Fitting a two-helix minibinder to a DUF5678 domain

An exposed helical surface that mixes greasy side chains with arginines poses a chemical problem. Burying nonpolar surface releases water, but burying a charge without a partner costs energy, and a binder must manage both at once. Our target, a DUF5678 domain-containing protein from Chloroflexota, presents such a surface, with loops at its edge.

Target sequence: MTPIVLREESLIEAVNQAARQEGLDTAELVARAVRYYLAAYRQQRILIETDAWQRLDAQERARFEGRYVAVCHGQVVDSDPDQGELYRRIHDRYGNQSVLITPGGSQPATRYRIRSARR

We start from a 71-residue minibinder, two helices joined by a loop.

Starting sequence: SMSAEELLRELLRELQRELEQFENFLRNGGGGDSEEAREFFERFMQQIEAIIAFITALLEEMKSRRSRRRS

Modelled complex:
Amino acid sequence: MTPIVLREESLIEAVNQAARQEGLDTAELVARAVRYYLAAYRQQRILIETDAWQRLDAQERARFEGRYVAVCHGQVVDSDPDQGELYRRIHDRYGNQSVLITPGGSQPATRYRIRSARR
Amino acid sequence: SMSAEELLRELLRELQRELEQFENFLRNGGGGDSEEAREFFERFMQQIEAIIAFITALLEEMKSRRSRRRS
């Protein structure tokens, strides 16, 4: 009980000191650090979804030949031949949730990034 | 444009939403058959919980300082 309380207070002091040294507001420093961490977490979740998609049976993936797929929780939740339309619907429906958008089809496993570069 | 407390409270709400979505992700079979992936996500959950505890403590300290100044 007491060690946890002492650790939290010590961390608060360290963050306050770091903010003073950088000339930043403490809350701004914490928010920046936490949002950076959340972005990394969401990226890792997308990598896991990519792996899950690539492990699906080739016959199941072939159902989406010629389409882009949206994968969430290891399942295809939407698809569209038009990547832009798919992205718009997914963003409207899921917001900032980690949803993989990747080309469908039976292609061998490859690594894809979630970006708008393919548009 | 946000006050420091508003920013931290907004961050807490964001983290709590992430934790809830993460728990649902794991409950719904997130990570598939990969034990390595499930352990990785469980570690992230523990880290999010620790961050929530830290920001909560920081907010309590800020509230305490304001209350003491009024007296």
């Amino acid at each position: 009980m007491t060690p946890i309380v002492l650790r939290e207070e010590s961390l608060i002091e360290a963050v306050n000191q770091a903010a003073r040294q950088e000339g930043l507001d403490t809350a701004e420093l914490v928010a920046r650090a936490v949002r950076y961490y959340l972005a990394a977490y969401r990226q890792q979740r997308i990598l896991i979804e990519t792996d899950a998609w690539q492990r699906l049976d080739a016959q199941e993936r072939a159902r989406f030949e010629g389409r882009y797929v949206a994968v969430c929780h290891g399942q295809v939740v939407d698809s569209d031949p038009d990547q832009g339309e798919l992205y718009r619907r997914i963003h409207d429906r899921y917001g900032n949730q980690s949803v993989l958008i990747t080309p469908g089809g039976s292609q061998p496993a490859t690594r894809y990034r979630i970006r708008s570069a393919r548009r | 444009s946000m006050s420091a407390e508003e920013l931290l409270r907004e961050l807490l709400r964001e983290l709590q939403r992430e934790l809830e979505q993460f728990e649902n992700f794991l409950r719904n079979g997130g990570g598939g058959d990969s034990e390595e992936a499930r352990e990785f996500f469980e570690r992230f959950m523990q880290q999010i919980e620790a961050i929530i505890a830290f920001i909560t403590a920081l907010l309590e300290e800020m509230k305490s300082r304001r209350s003491r100044r009024r007296s």

All structures here are computed, and every binding outcome is a prediction drawn from them rather than a measurement. Mutations always refer to the binder, and each mutant is built on the best design so far and compared with it.

For L7I, the model predicts essentially unaltered binding. In the binder's first helix, L7 lies against target A27, E28 and A31, whereas isoleucine, branched closer to the backbone, reaches only A27. A few nonpolar contacts elsewhere also disappear. These losses seem to cost little, and the starting design stays.

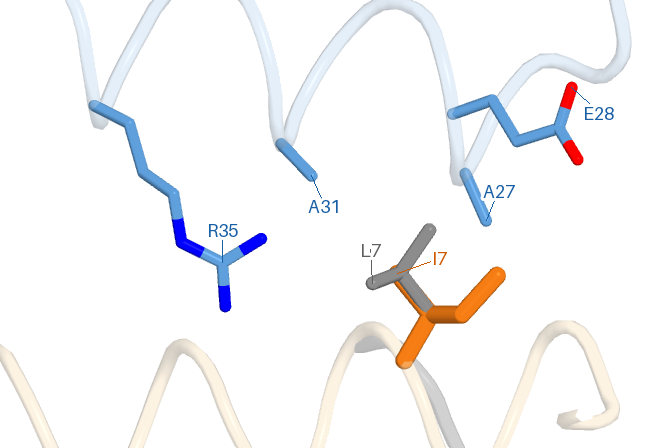
L7I beside target A27, E28, A31 and R35, with the old side chain gray, the new one orange and target residues blue. Throughout, dashed lines are the polar contacts of just the one model drawn; the text goes by what most predictions agree on, which may be fewer bonds.

With L15Q/F22Y, the binder likely ranks below the best design so far. In the first helix, L15 covers target V34 and L38, and F22 meets target Y41. The mutant cannot be placed reliably, so its contacts are unknown. An amide facing two aliphatic side chains is a plausible penalty, but the tyrosine's added hydroxyl may also matter.

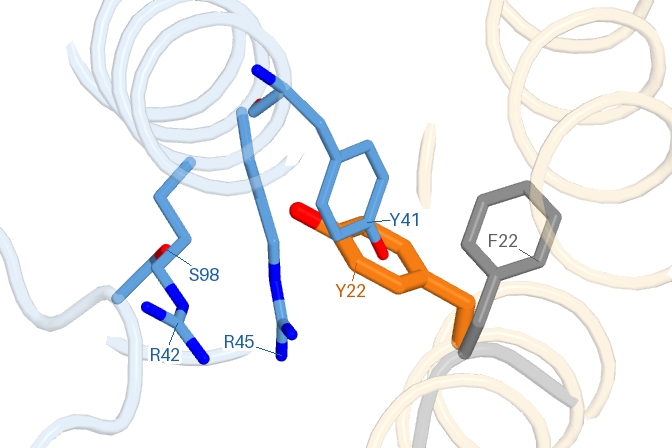
F22Y near target Y41, R42 and R45, with the mutant laid onto the earlier pose.

The binder with E18P is predicted to underperform the best design so far. E18 rests against target L38 and forms a salt bridge with target R42, while the mutant has no dependable binding geometry. Proline removes the charge and also the backbone NH that a helix needs, and either could explain the result.

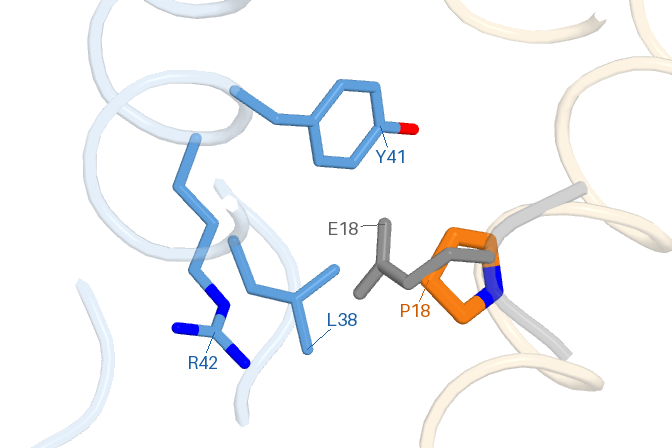
E18P beside target L38, Y41 and R42.

Once D33I is introduced, the model expects a tighter binder. D33, in the binder's loop, has no lasting contact with the target, but isoleucine settles against target G74. Binder Q21 also gains a hydrogen bond to target Q97, although some helix contacts with target V30 and Y41 are lost. Glycine leaves backbone exposed, which a nonpolar side chain can probably cover more cheaply than a carboxylate can. We carry D33I forward.

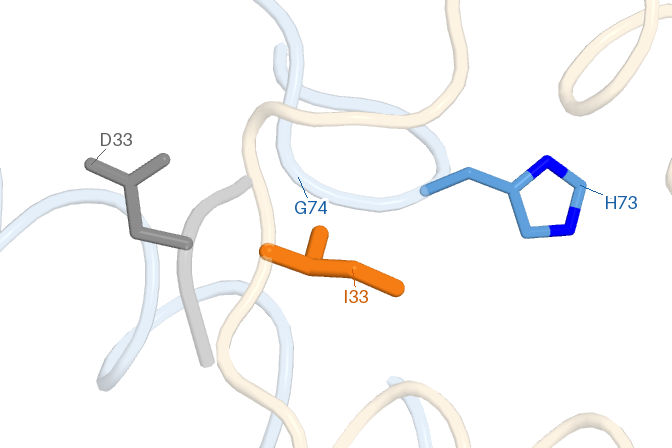
D33I near target H73 and G74, with the old binder laid onto the new pose.

For F41L, the predicted binding is about unchanged. In the second helix, F41 touches target R45, I48 and H73. Leucine keeps R45 and I48 and trades H73 for target Y41. Binder I33 and A37 now reach target I48, while binder E18 loses a salt bridge to target R45. Nonpolar bulk seems sufficient here, but without a gain we keep phenylalanine.

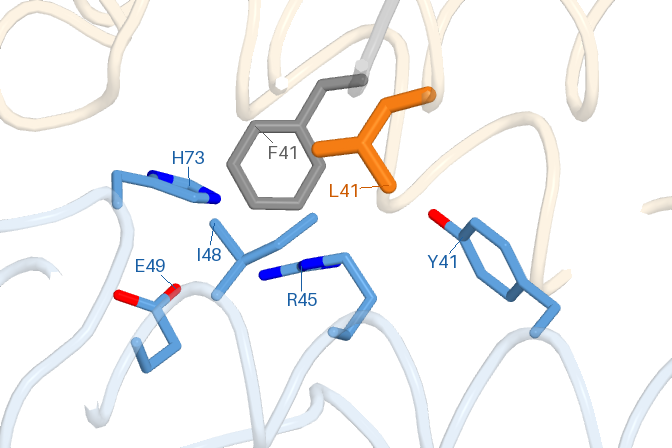
F41L among target Y41, R45, I48 and H73.

The expected effect of Q47F on affinity is detrimental. Q47, in the second helix, both lies against target Y37 and hydrogen-bonds to it. Phenylalanine keeps the contact but cannot make the bond, which suggests that this tyrosine benefits from a polar partner.

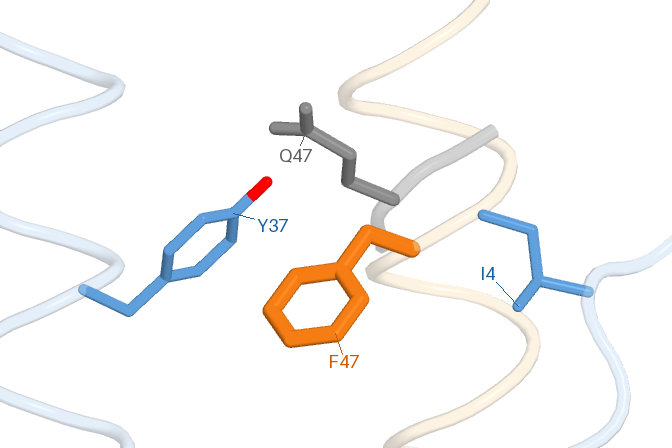
Q47F beside target I4 and Y37.

For L8F/F40Y, the model predicts impaired binding. In the first helix, F8 meets the same target residues as L8, namely A27 and V30. In the second, F40 contacts target Y41, Q44 and I48, whereas Y40 only grazes Q44. That retreat is the clearer change, although the larger ring at position 8 could share the blame.

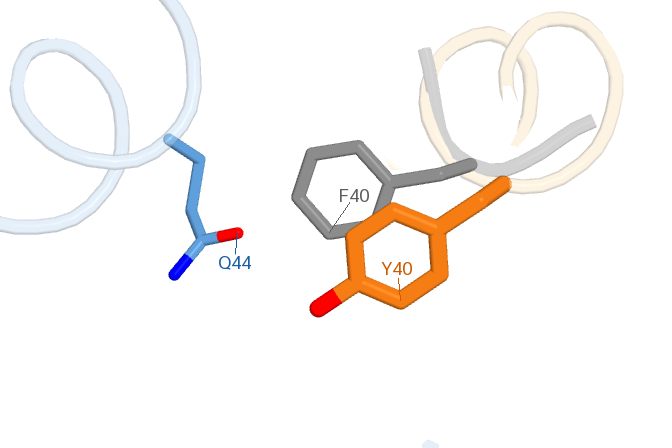
F40Y near target Q44, with the old binder laid onto the new pose.

With F54I, the binder likely ranks below the best design so far. F54 extends from the second helix across target L11, I12 and V30, while isoleucine reaches only L11. Both side chains are hydrophobic, so the likely issue is reach and shape: a broad ring can span a patch that a short branched chain cannot.

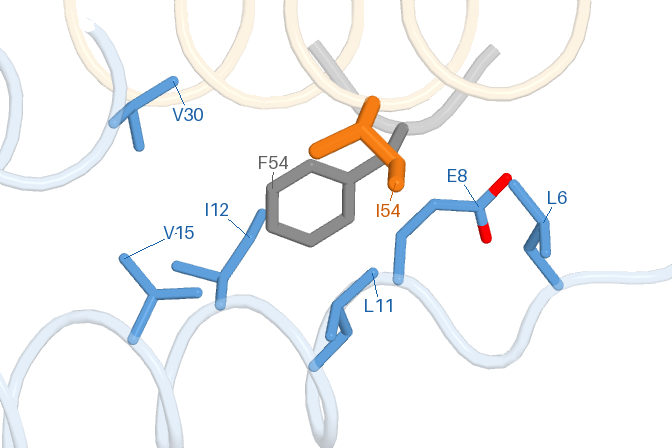
F54I beside target L11, I12, V15 and V30.

The binder with L8A/E14W is predicted to fall far short of the best design so far. In the first helix, L8 covers target A27 and V30, and E14 lies against target L38 while pairing with target R42. The model finds no trustworthy placement for the mutant. Alanine gives up nonpolar surface and tryptophan replaces a charge with bulk, and we cannot separate the two effects.

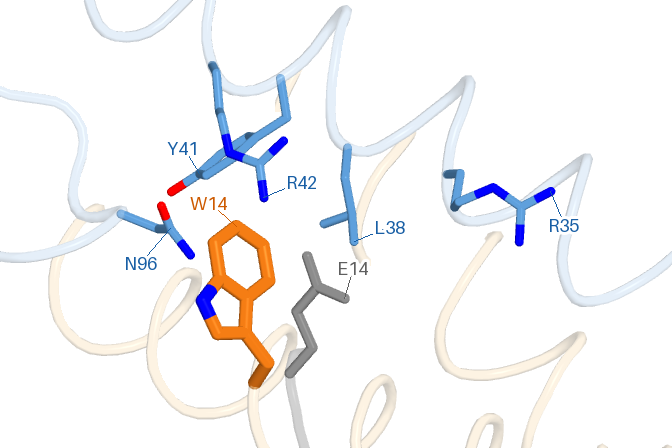
E14W near target R35, L38, Y41 and R42.

Once F40L/F54Y is introduced, we expect a weaker binder. Of F40's target partners, leucine keeps I48 but loses Y41 and Q44. Y54 keeps target L11 and I12 but loses V30, perhaps because a hydroxyl fits poorly on this greasy patch. Both positions cover less of the target, so either may be responsible.

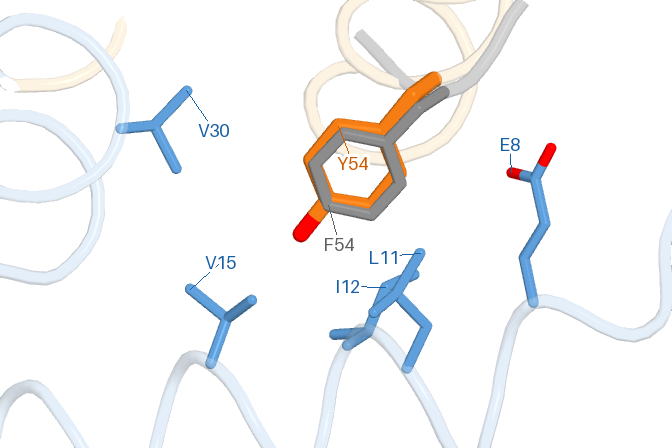
F54Y beside target L11, I12, V15 and V30.

For A4N/E14Q, the prediction is greatly weakened binding. A4, near the start of the first helix, only brushes target D25 and A27, and the mutant's placement is too uncertain to read. Glutamine keeps roughly the shape of E14 but lacks the charge that pairs with target R42. Both mutants that replace E14 fare very poorly, which implicates that salt bridge, though each carries a second mutation.

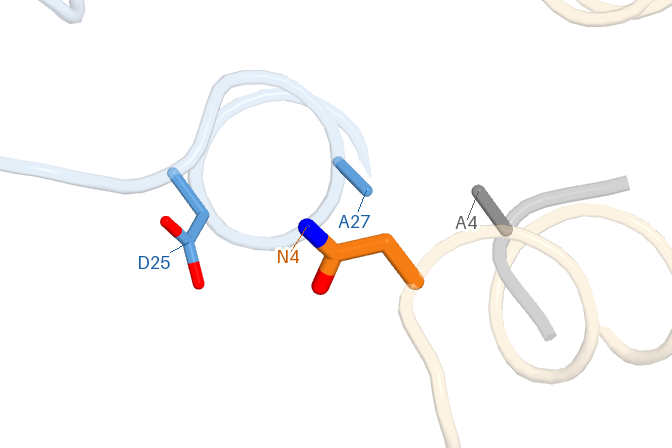
A4N near target D25 and A27.

The expected effect of A57N/R65S on affinity is detrimental. Late in the second helix, A57 sits against target E8, which asparagine hardly reaches. R65 has a glancing contact with target N16, and serine has no steady one. Such small changes explain little, although both new residues also favor a helix less than those they replace.

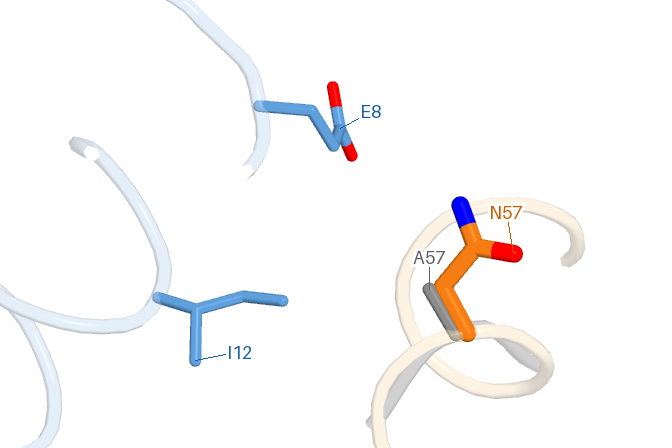
A57N near target E8 and I12.

For Q21D/N24M, the model predicts improved binding. In the first helix, Q21 touches and hydrogen-bonds to target Q97. Aspartate keeps a hydrogen bond there, forms a salt bridge with target R45, and engages target H73 through hydrogen bonds, including one involving backbone. N24 has no stable partner, whereas methionine lies against H73. Binder F25 gains contact with target R45 and I48, while binder E18 gives up its bridge to R45. Charge pairing and cover for the histidine could both help, and we carry the pair forward.

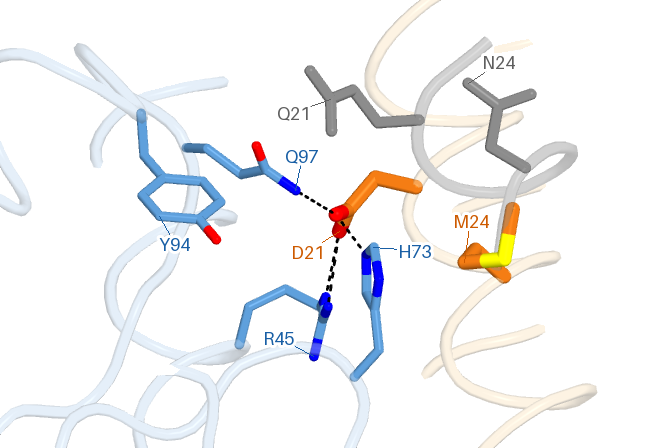
Q21D/N24M beside target R45, H73, Y94 and Q97.

With L7I/I48M, the binder likely ranks above the best design so far. I7 keeps target A27 and loses A31. In the second helix, binder I48 touches target Y37, while the longer, flexible methionine spans both Y37 and Y41. Since L7I alone was about neutral, methionine is the likelier source of the gain, though that comparison used an earlier design. Both mutations are kept.

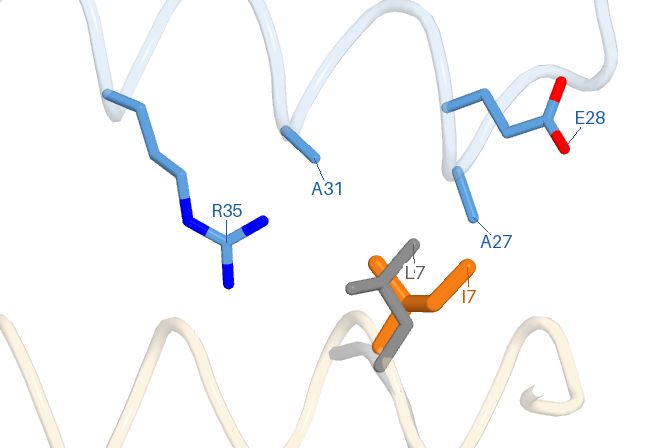
L7I beside target A27, E28, A31 and R35.

The binder with F25M/Q47G is predicted to underperform the best design so far. F25, late in the first helix, nestles among target R45, I48, E49, A52, H73 and G74, and methionine retains only R45 and H73. Glycine loses the hydrogen bond from Q47 to target Y37, scarcely touches that ring, and tends to loosen a helix. Either mutation could account for the decline.

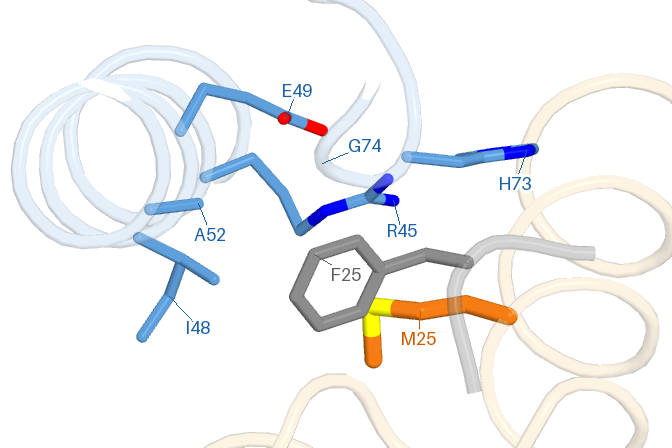
F25M among target R45, I48, E49, A52, H73 and G74.

Once E18A/G32K is introduced, the model expects a much weaker binder. E18 lies against target Y41 and R42 and forms a salt bridge with R42, while alanine only skims target L38 and Y41. Binder E14 loses its own bridge to R42 as well. In the loop, K32 preserves the backbone hydrogen bond that G32 makes to target R55. The loss of both acidic partners for R42 is the likeliest cause, though the lysine is not tested alone.

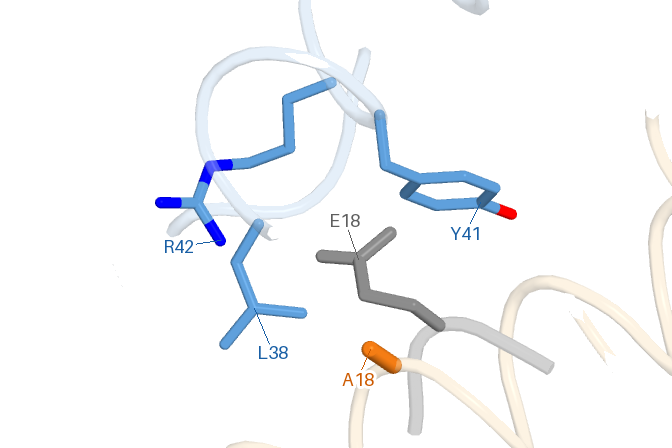
E18A beside target L38, Y41 and R42.

The overall best design carries L7I/Q21D/N24M/D33I/I48M. It is predicted to bind far better than the starting design, and its interface is modelled with confidence.

Final sequence: SMSAEEILRELLRELQRELEDFEMFLRNGGGGISEEAREFFERFMQQMEAIIAFITALLEEMKSRRSRRRS

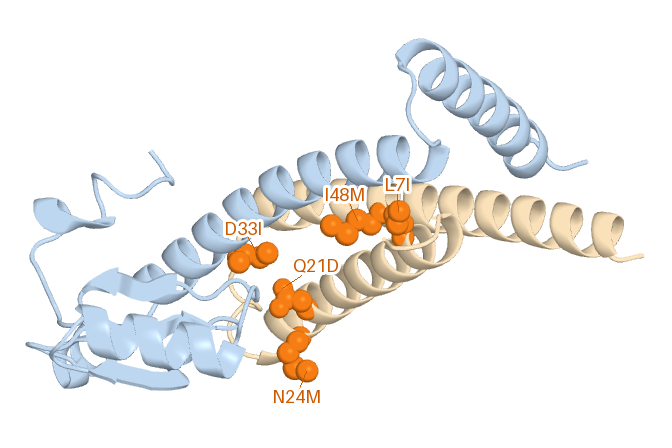
The final complex, with the target pale blue, the binder pale orange and side chains that differ from the start as orange spheres.

The predictions favor a binder that combines broad nonpolar cover with well-placed acids. Binder L8, L11 and L15 cover the target strip from A27 to L38, and F54 spans target L11, I12 and V15. Binder E14 and E18 pair with target R42, and D21 with target R45. Target Y37 and Y41 suit a long, flexible side chain such as M48, with Q47 supplying a hydrogen bond to Y37. Binder M24, F25 and I33 extend the cover around target H73 and I48, and F40 meets target Q44.

Binder positions 7 and 41 appear to tolerate a similar nonpolar residue. The predictions discourage removing the acids at 14 and 18, placing proline in the first helix, shrinking F54, or giving up the amide at 47. On the less direct evidence of paired mutations, they also favor keeping leucine at 8 and 15 and phenylalanine at 25 and 40.